# Designing a nanobody against a Legionellales GIY-YIG domain protein

The target, a GIY-YIG domain-containing protein from Legionellales (possibly just one domain of it): MPEYTLYILLCDNQNLYTGITTDLDKRYQQHCNGSAAKYTRSFKPMAILKYWVIGSDRGQAQQLEYQVKKLPRTTKEHIIQHIHSTTELMNYLHHSKKLSGKHH

The starting nanobody: QVQLQESGGGLVQAGGSLRLSCAASGRTDNIAAVGWFRQAPGKEREFVAAINIGINLTNYADSVKGRFTISRDNAKNTVYLQMNSLKPEDTAVYYCAAIDALTPPVEFGYWGQGTQVTVSS

Structure prediction before any mutation:
């Protein structure tokens, strides 16, 4: 059963790219040769900064990808540096959503 | 702090080979990636290759694919760039650089002093 991995790349424009895949090795090589996404065709990846194995639930992986993509750069750097497990990531994003997403 | 020291540069004929070394010292436990960059006179510094520490995935600039190989020796905290089939266009100062995952901003932020590679016709 395929397992989804959420990952964050550093690109040659110094920006961060967030994605999910079931095969990080293959997907990284696709990014590196320009066949994965329009963004990384224009701004080549230089490194994988972090990854988390999410599990086999595609919907959960897609939701986490969406949440991480929307984070400010400083928050992405925080999770790269301090969030080591998928459980920690899910807890962090849940608590951050409650704090920042309280009904405006 | 992370300190990086390049070695192995020199003069070589076109078609020849060189192996560059990047020795890391200091706080090396949190290095996420090590890369090689190069800069020819009057040109901007360009990416050559990188290796992701821990996961062992590599990336190469299109201009060096198939000729250069990046690798590492975990026991020595050393990353290598094997450069084969060298061309005059590969002439540059080569820099080793590292990403420390624990120091914002997360980027190639630690650099060596560089080593000259000169490829003669």
């Amino acid at each position: 059963m395929p397992e989804y991995t959420l990952y964050i790349l550093l690109c040659d424009n110094q920006n961060l790219y967030t994605g999910i895949t079931t095969d990080l090795d293959k997907r990284y090589q696709q990014h590196c040769n320009g066949s994965a996404a329009k963004y990384t065709r224009s701004f080549k990846p230089m490194a994988i900064l972090k990854y988390w194995v999410i599990g086999s639930d595609r919907g959960q992986a897609q939701q986490l990808e969406y949440q991480v993509k929307k984070l400010p750069r400083t928050t992405k750097e925080h999770i790269i540096q301090h969030i080591h497990s998928t459980t920690e990531l899910m807890n962090y994003l849940h608590h951050s959503k409650k704090l920042s997403g309280k009904h405006h | 702090q992370v300190q990086l020291q390049e070695s192995g540069g020199g003069l070589v004929q076109a078609g020849g080979s060189l192996r560059l070394s990047c020795a890391a010292s200091g706080r090396t436990d949190n290095i996420a990636a090590v890369g090689w960059f190069r800069q020819a006179p009057g040109k901007e510094r360009e990416f050559v290759a990188a290796i992701n520490i821990g996961i062992n995935l590599t990336n190469y600039a299109d201009s060096v694919k198939g000729r250069f190989t990046i690798s590492r020796d975990n026991a020595k905290n050393t990353v290598y760039l094997q450069m084969n089939s060298l061309k005059p266009e590969d002439t540059a100062v080569y820099y080793c650089a590292a990403i420390d995952a624990l120091t914002p901003p997360v980027e190639f932020g630690y650099w060596g002093q560089g080593t000259q590679v000169t490829v003669s016709s």

Numbering is sequential along each chain. The target site combines strand residues, including Met46 to Leu49, with helical patches around Tyr28 and Glu77. All structures and outcomes here are computed, and real binding may differ.

## The CDR2 and CDR3 loops

Does changing binder leucine 57 to lysine and proline 105 to histidine improve the predicted fit?

Result: No, predicted binding worsens greatly. Leu57 rests against target Asp25 and Tyr28, and Pro105 grazes target Glu77. The variant cannot be placed reliably, so its contacts are unknown and neither edit can be singled out.

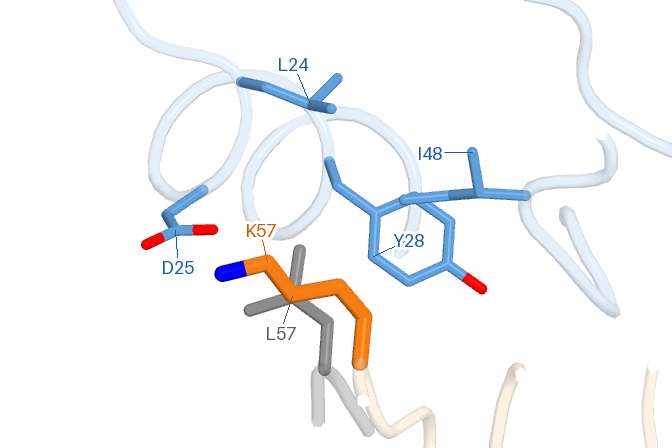
Leucine 57 to lysine near target Asp25 and Tyr28, with the old side chain gray, the new one orange and target residues blue. Only one of the repeated predictions is pictured each time, with dashes for its possible hydrogen bonds; the text follows the consensus of the predictions, so the two can differ.

In what direction, if any, would binder asparagine 52 to tyrosine move predicted binding?

Result: Sharply downward. Asn52 lies against target Ala47 and Ile48 and hydrogen-bonds to the Ile48 backbone. With tyrosine, no dependable arrangement emerges, perhaps because the ring is too big to sit this close to the strand.

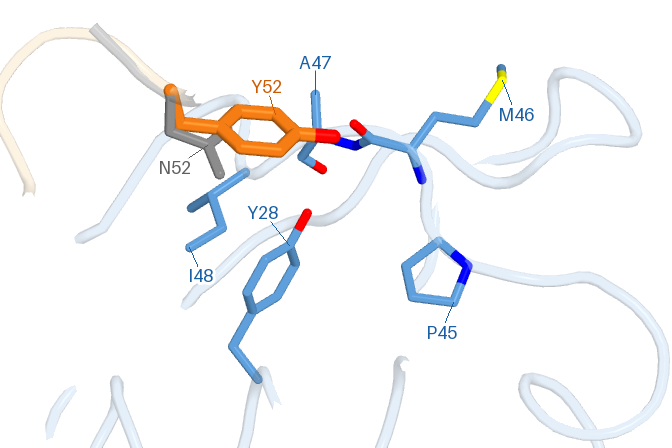
Asparagine 52 to tyrosine, laid onto the earlier design's pose, near target Ala47 and Ile48.

Would binder valine 106 to leucine be worth keeping?

Result: Yes, predicted binding improves, and this becomes the best design so far. Leucine keeps valine's contacts with target Leu49 and Glu77 and its backbone hydrogen bonds to Arg73 and Glu77. It also reaches target Ile80, probably burying more nonpolar surface. Binder Leu102 trades packing against target Gln81 for a backbone hydrogen bond to it.

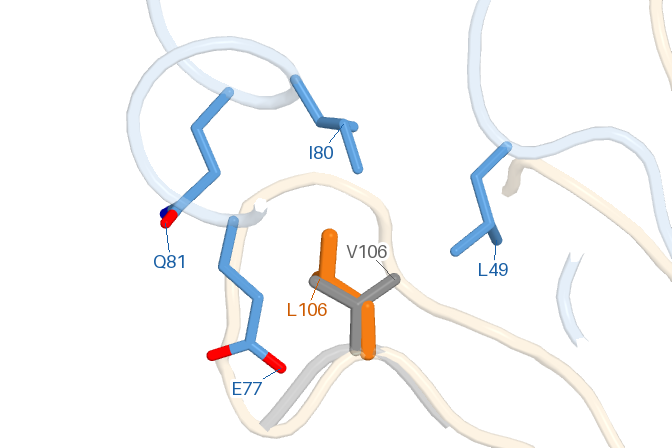
Valine 106 to leucine among target Leu49, Glu77 and Ile80.

Is binder leucine 106 to histidine something I'd regret ordering?

Result: Probably; predicted binding gets much worse. Histidine still touches target Leu49, Glu77 and Ile80, but the backbone hydrogen bonds disappear. A stiff, polar ring may suit this partly greasy spot poorly and displace the loop.

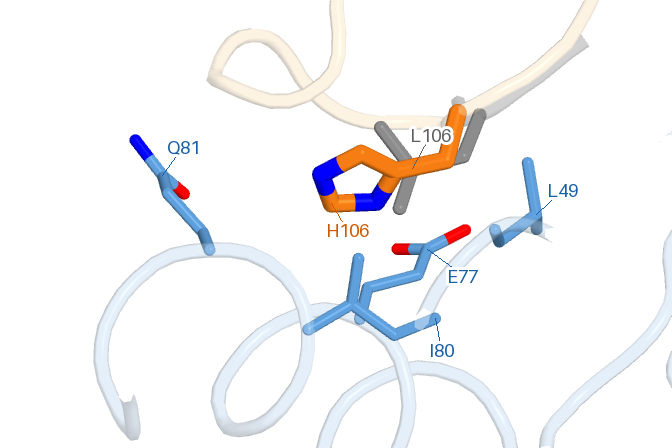
Leucine 106 to histidine among target Leu49, Glu77 and Ile80.

## Beside the target strand

Claim: with binder asparagine 52 to glutamine and isoleucine 55 to leucine, predicted binding about equals that of the best design so far. True or false?

Result: False; the variant is expected to bind far worse. Gln52 still touches target Ile48 but loses the Ala47 contact and the hydrogen bonds to Tyr28 and the Ile48 backbone. Leu55 meets target Tyr51 as isoleucine does. Glutamine's extra length is the likelier cause, though it is not tested alone.

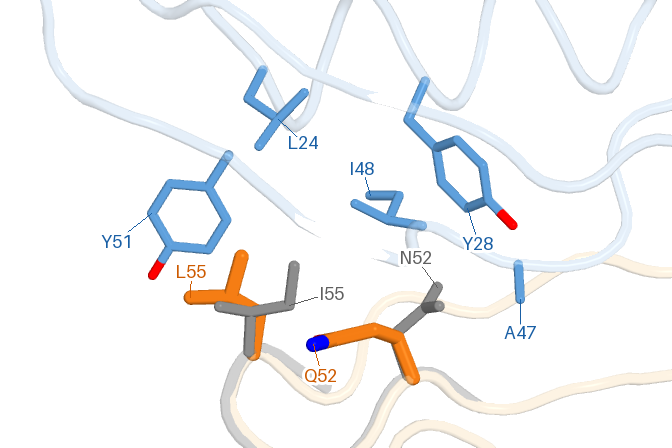
Asparagine 52 to glutamine and isoleucine 55 to leucine near target Tyr28, Ile48 and Tyr51.

Do binder alanine 32 to isoleucine and asparagine 52 to serine improve complementarity?

Result: Yes, predicted binding improves, and both edits join Leu106 in the best design so far. In CDR1, Ala32 has no steady contact, whereas Ile32 reaches target Leu49. Ser52 gives up target Tyr28 and Ala47 but keeps the Ile48 contact and backbone bond, and binder Ile55 picks up target Leu24. Added nonpolar contact, a smaller hydrogen-bonding residue, or both could account for the gain.

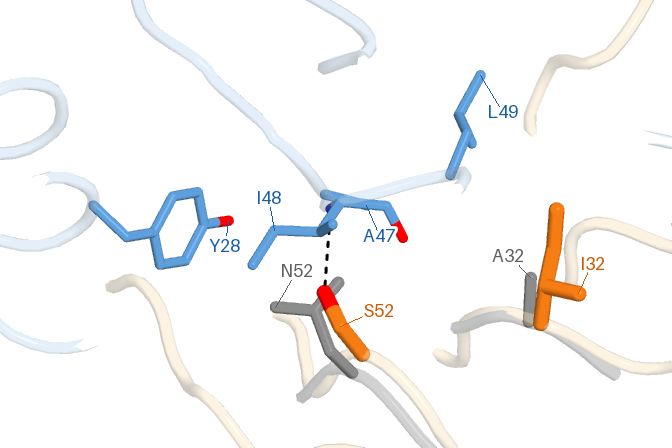
Alanine 32 to isoleucine and asparagine 52 to serine near target Ile48 and Leu49.

## Along CDR3

Which way, if any, would binder glutamate 107 to arginine move predicted binding?

Result: Neither; it stays about level, and the edit is not kept. Glutamate only brushes target Leu10, Gln14 and Arg73, and arginine brushes the first two. So loose a contact may explain why reversing the charge matters little.

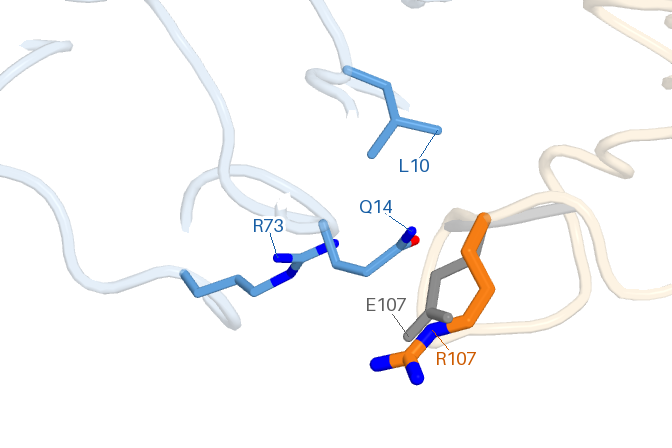
Glutamate 107 to arginine near target Leu10, Gln14 and Arg73.

If binder alanine 101 to lysine and phenylalanine 108 to asparagine were adopted, would they be worth keeping?

Result: No, predicted binding declines steeply. The Ala101 backbone bonds to target Gln81, and Phe108 covers target Leu10 and Met46. The variant has no trustworthy modelled position. Losing that nonpolar cover could be costly, but lysine may contribute too.

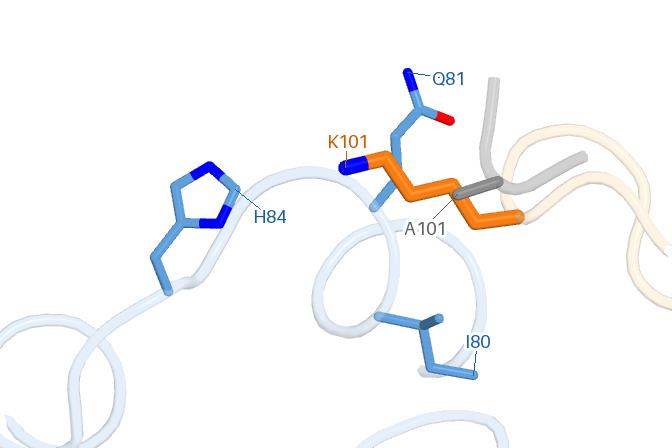
Alanine 101 to lysine near target Ile80, Gln81 and His84.

Would I regret ordering binder glutamate 107 to threonine with phenylalanine 108 to isoleucine?

Result: Probably; expected binding is much weaker. Thr107 settles against target Gln14, but Ile108 loses target Leu10 and only skims Met46. Since position 107 tolerates arginine, the missing aromatic ring is the stronger suspect.

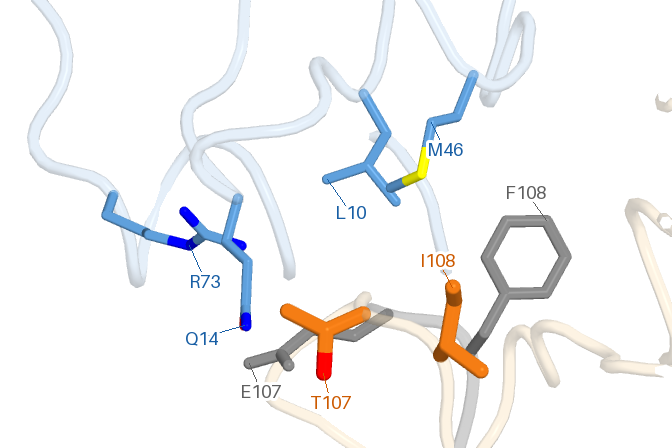
Glutamate 107 to threonine and phenylalanine 108 to isoleucine near target Leu10, Gln14 and Met46.

Claim: binder proline 105 to glycine with glutamate 107 to arginine leaves predicted binding about the same. True or false?

Result: True, and neither edit is kept. Gly105 makes a backbone hydrogen bond to target Arg73, which proline only grazes, and Arg107 stays peripheral. Binder Leu106 loses its backbone bond to target Glu77 while gaining contact with Leu49 and Gln81. These changes may cancel.

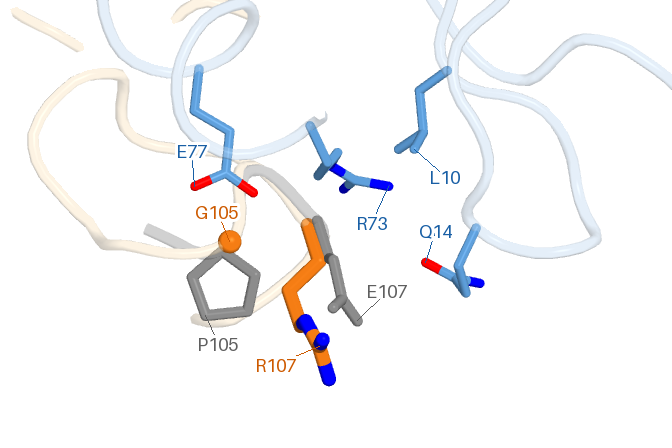
Proline 105 to glycine and glutamate 107 to arginine near target Gln14, Arg73 and Glu77.

Do binder proline 105 to tyrosine and leucine 106 to phenylalanine improve the fit?

Result: No, modelled binding worsens greatly. The Tyr105 backbone bonds to target Arg73, and Phe106 adds target Leu49 and Gln81 but loses the backbone bond to Glu77. Binder Ser52 no longer nestles against target Ile48, nor Phe108 against Leu10. The added bulk may unsettle the wider interface, though either ring could be responsible.

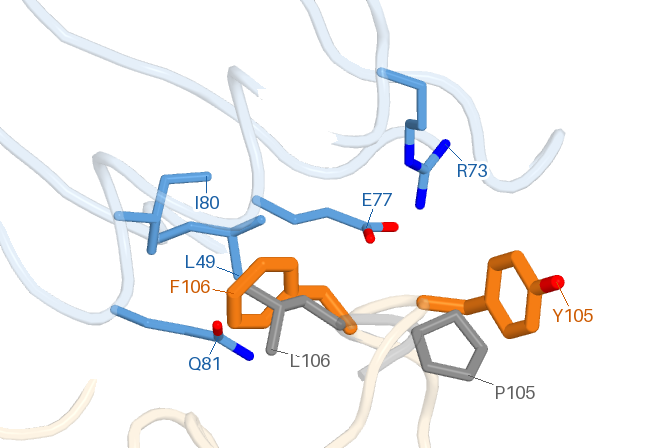
Proline 105 to tyrosine and leucine 106 to phenylalanine near target Arg73, Glu77 and Ile80.

## CDR2 and its surroundings

In what direction, if any, would binder leucine 57 to histidine move predicted binding?

Result: Far downward. Leucine here spans target Leu24, Asp25, Tyr28 and Ile48, while histidine keeps only the last two. Binder Ile32 loses target Leu49, and Ile55 shifts from target Leu24 to Ile48. Binder Asn59 gains hydrogen bonds, but these apparently cannot replace the nonpolar packing.

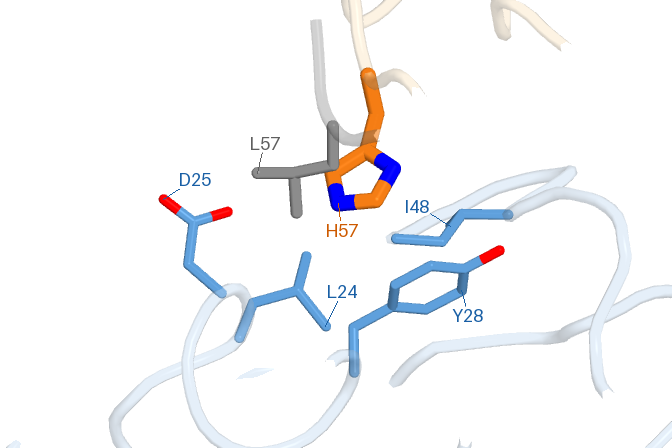
Leucine 57 to histidine among target Leu24, Asp25, Tyr28 and Ile48.

Would binder leucine 57 to isoleucine be worth keeping?

Result: Not especially; predicted binding barely changes, so leucine stays. Isoleucine loses target Leu24 but holds Asp25, Tyr28 and Ile48. An aliphatic side chain of this size seems to be enough.

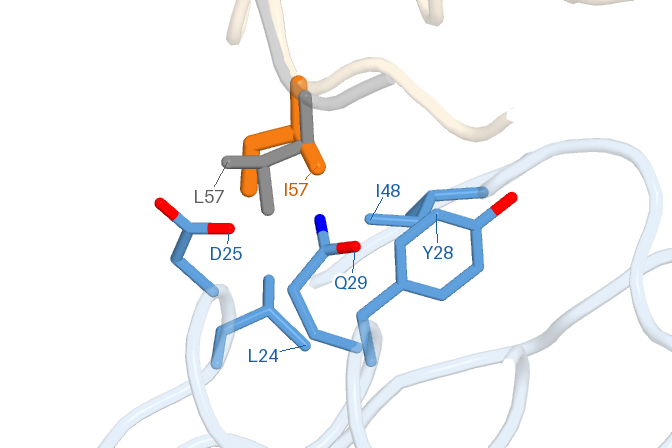
Leucine 57 to isoleucine among target Leu24, Asp25, Tyr28 and Ile48.

Is binder isoleucine 55 to phenylalanine an order I'd regret?

Result: Probably; predicted binding gets worse. The ring keeps target Tyr51 but leaves Leu24 for Ile48 and Leu49. The contacts do not clearly explain the decline, though isoleucine may fit better beside Leu24.

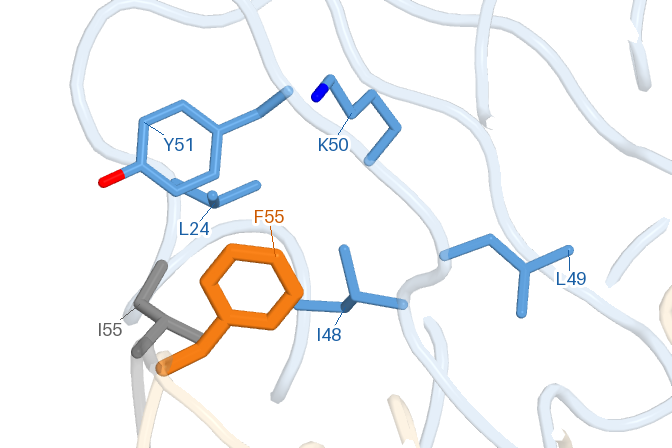
Isoleucine 55 to phenylalanine near target Leu24, Ile48, Leu49 and Tyr51.

Claim: with binder threonine 58 to phenylalanine and phenylalanine 108 to tyrosine, predicted binding about matches the best design so far. True or false?

Result: True, and the edits are left behind. Position 58 bonds to target Gln29 through its backbone with either side chain. Tyr108 preserves the ring against target Leu10 and Met46 and adds a hydrogen bond to the Met46 backbone, with no net gain for the pair.

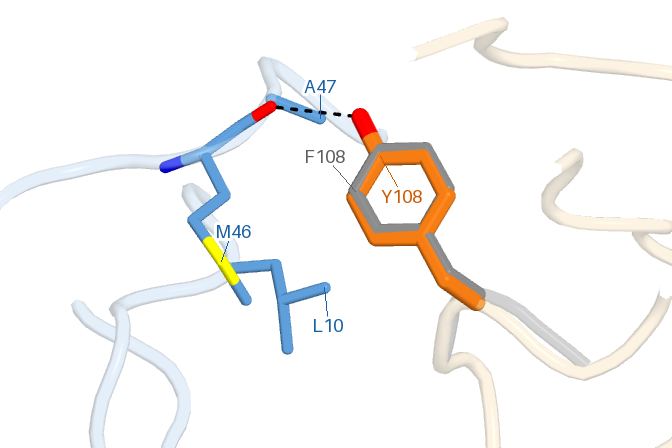
Phenylalanine 108 to tyrosine near target Leu10, Met46 and Ala47.

Does binder alanine 50 to isoleucine improve complementarity?

Result: No, predicted binding falls sharply. Alanine just grazes target Met46, whereas isoleucine presses against Met46 and Ala47. Although binder Leu106 gains target Leu49, Leu57 loses target Ile48, Ile99 loses target Leu49, and Phe108 loses target Leu10. The larger side chain probably wedges the surfaces apart.

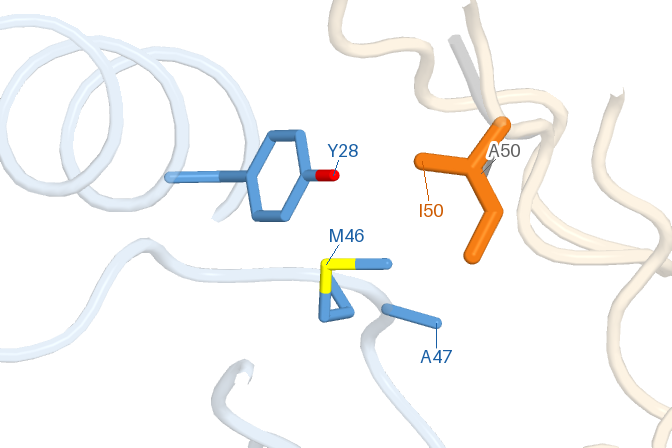
Alanine 50 to isoleucine near target Met46 and Ala47.

Where would binder asparagine 59 to glutamate move predicted binding?

Result: Steeply downward. Both residues touch target Tyr28 and Cys32. Glutamate gains a salt bridge with target Lys44 but loses the hydrogen bond to the Pro45 backbone. Its carboxylate cannot donate to a backbone carbonyl, and the salt bridge seems a poor substitute.

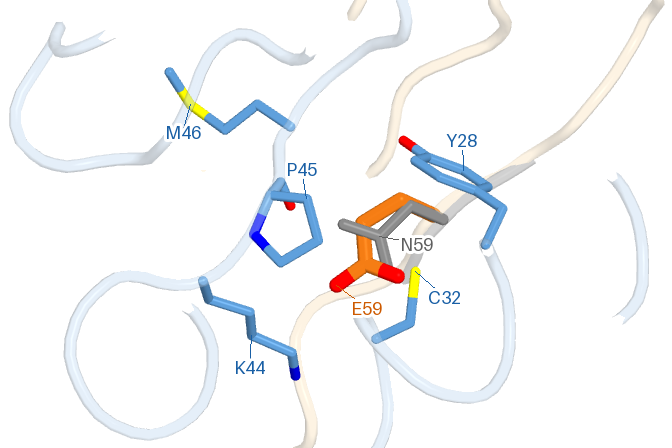
Asparagine 59 to glutamate near target Tyr28, Cys32, Lys44 and Pro45.

## The whole interface

The best design overall carries alanine 32 to isoleucine, asparagine 52 to serine and valine 106 to leucine. It is predicted to bind far better than the starting nanobody, with a confidently modelled interface.

Its sequence: QVQLQESGGGLVQAGGSLRLSCAASGRTDNIIAVGWFRQAPGKEREFVAAISIGINLTNYADSVKGRFTISRDNAKNTVYLQMNSLKPEDTAVYYCAAIDALTPPLEFGYWGQGTQVTVSS

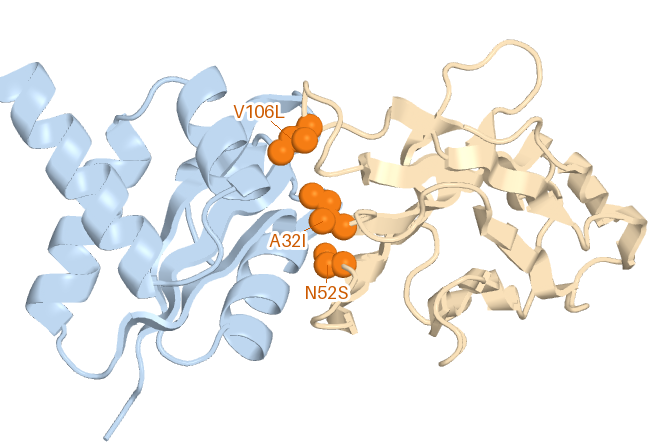
The final complex, with the target pale blue, the binder pale orange and side chains that differ from the start as orange spheres.

The predictions favor nonpolar cover over the target's strands. Binder Phe37, Phe47 and an aromatic residue at 108 surround target Met46, while binder Ile32 and Ile99 meet target Leu49. Toward the helices, they favor medium aliphatic side chains: isoleucine at binder position 55, leucine or isoleucine at 57, and leucine at 106, reaching target Ile80.

Close to the target backbone, they favor compact binder residues: alanine at 50, serine at 52 bonding to target Ile48, and asparagine at 59 bonding to target Pro45. Binder positions 58, 105 and 107 tolerate some changes without predicted gain. The edits to avoid, on these predictions, are added bulk at 50, 52 or 55, histidine at 57 or 106, glutamate at 59, and probably loss of the ring at 108.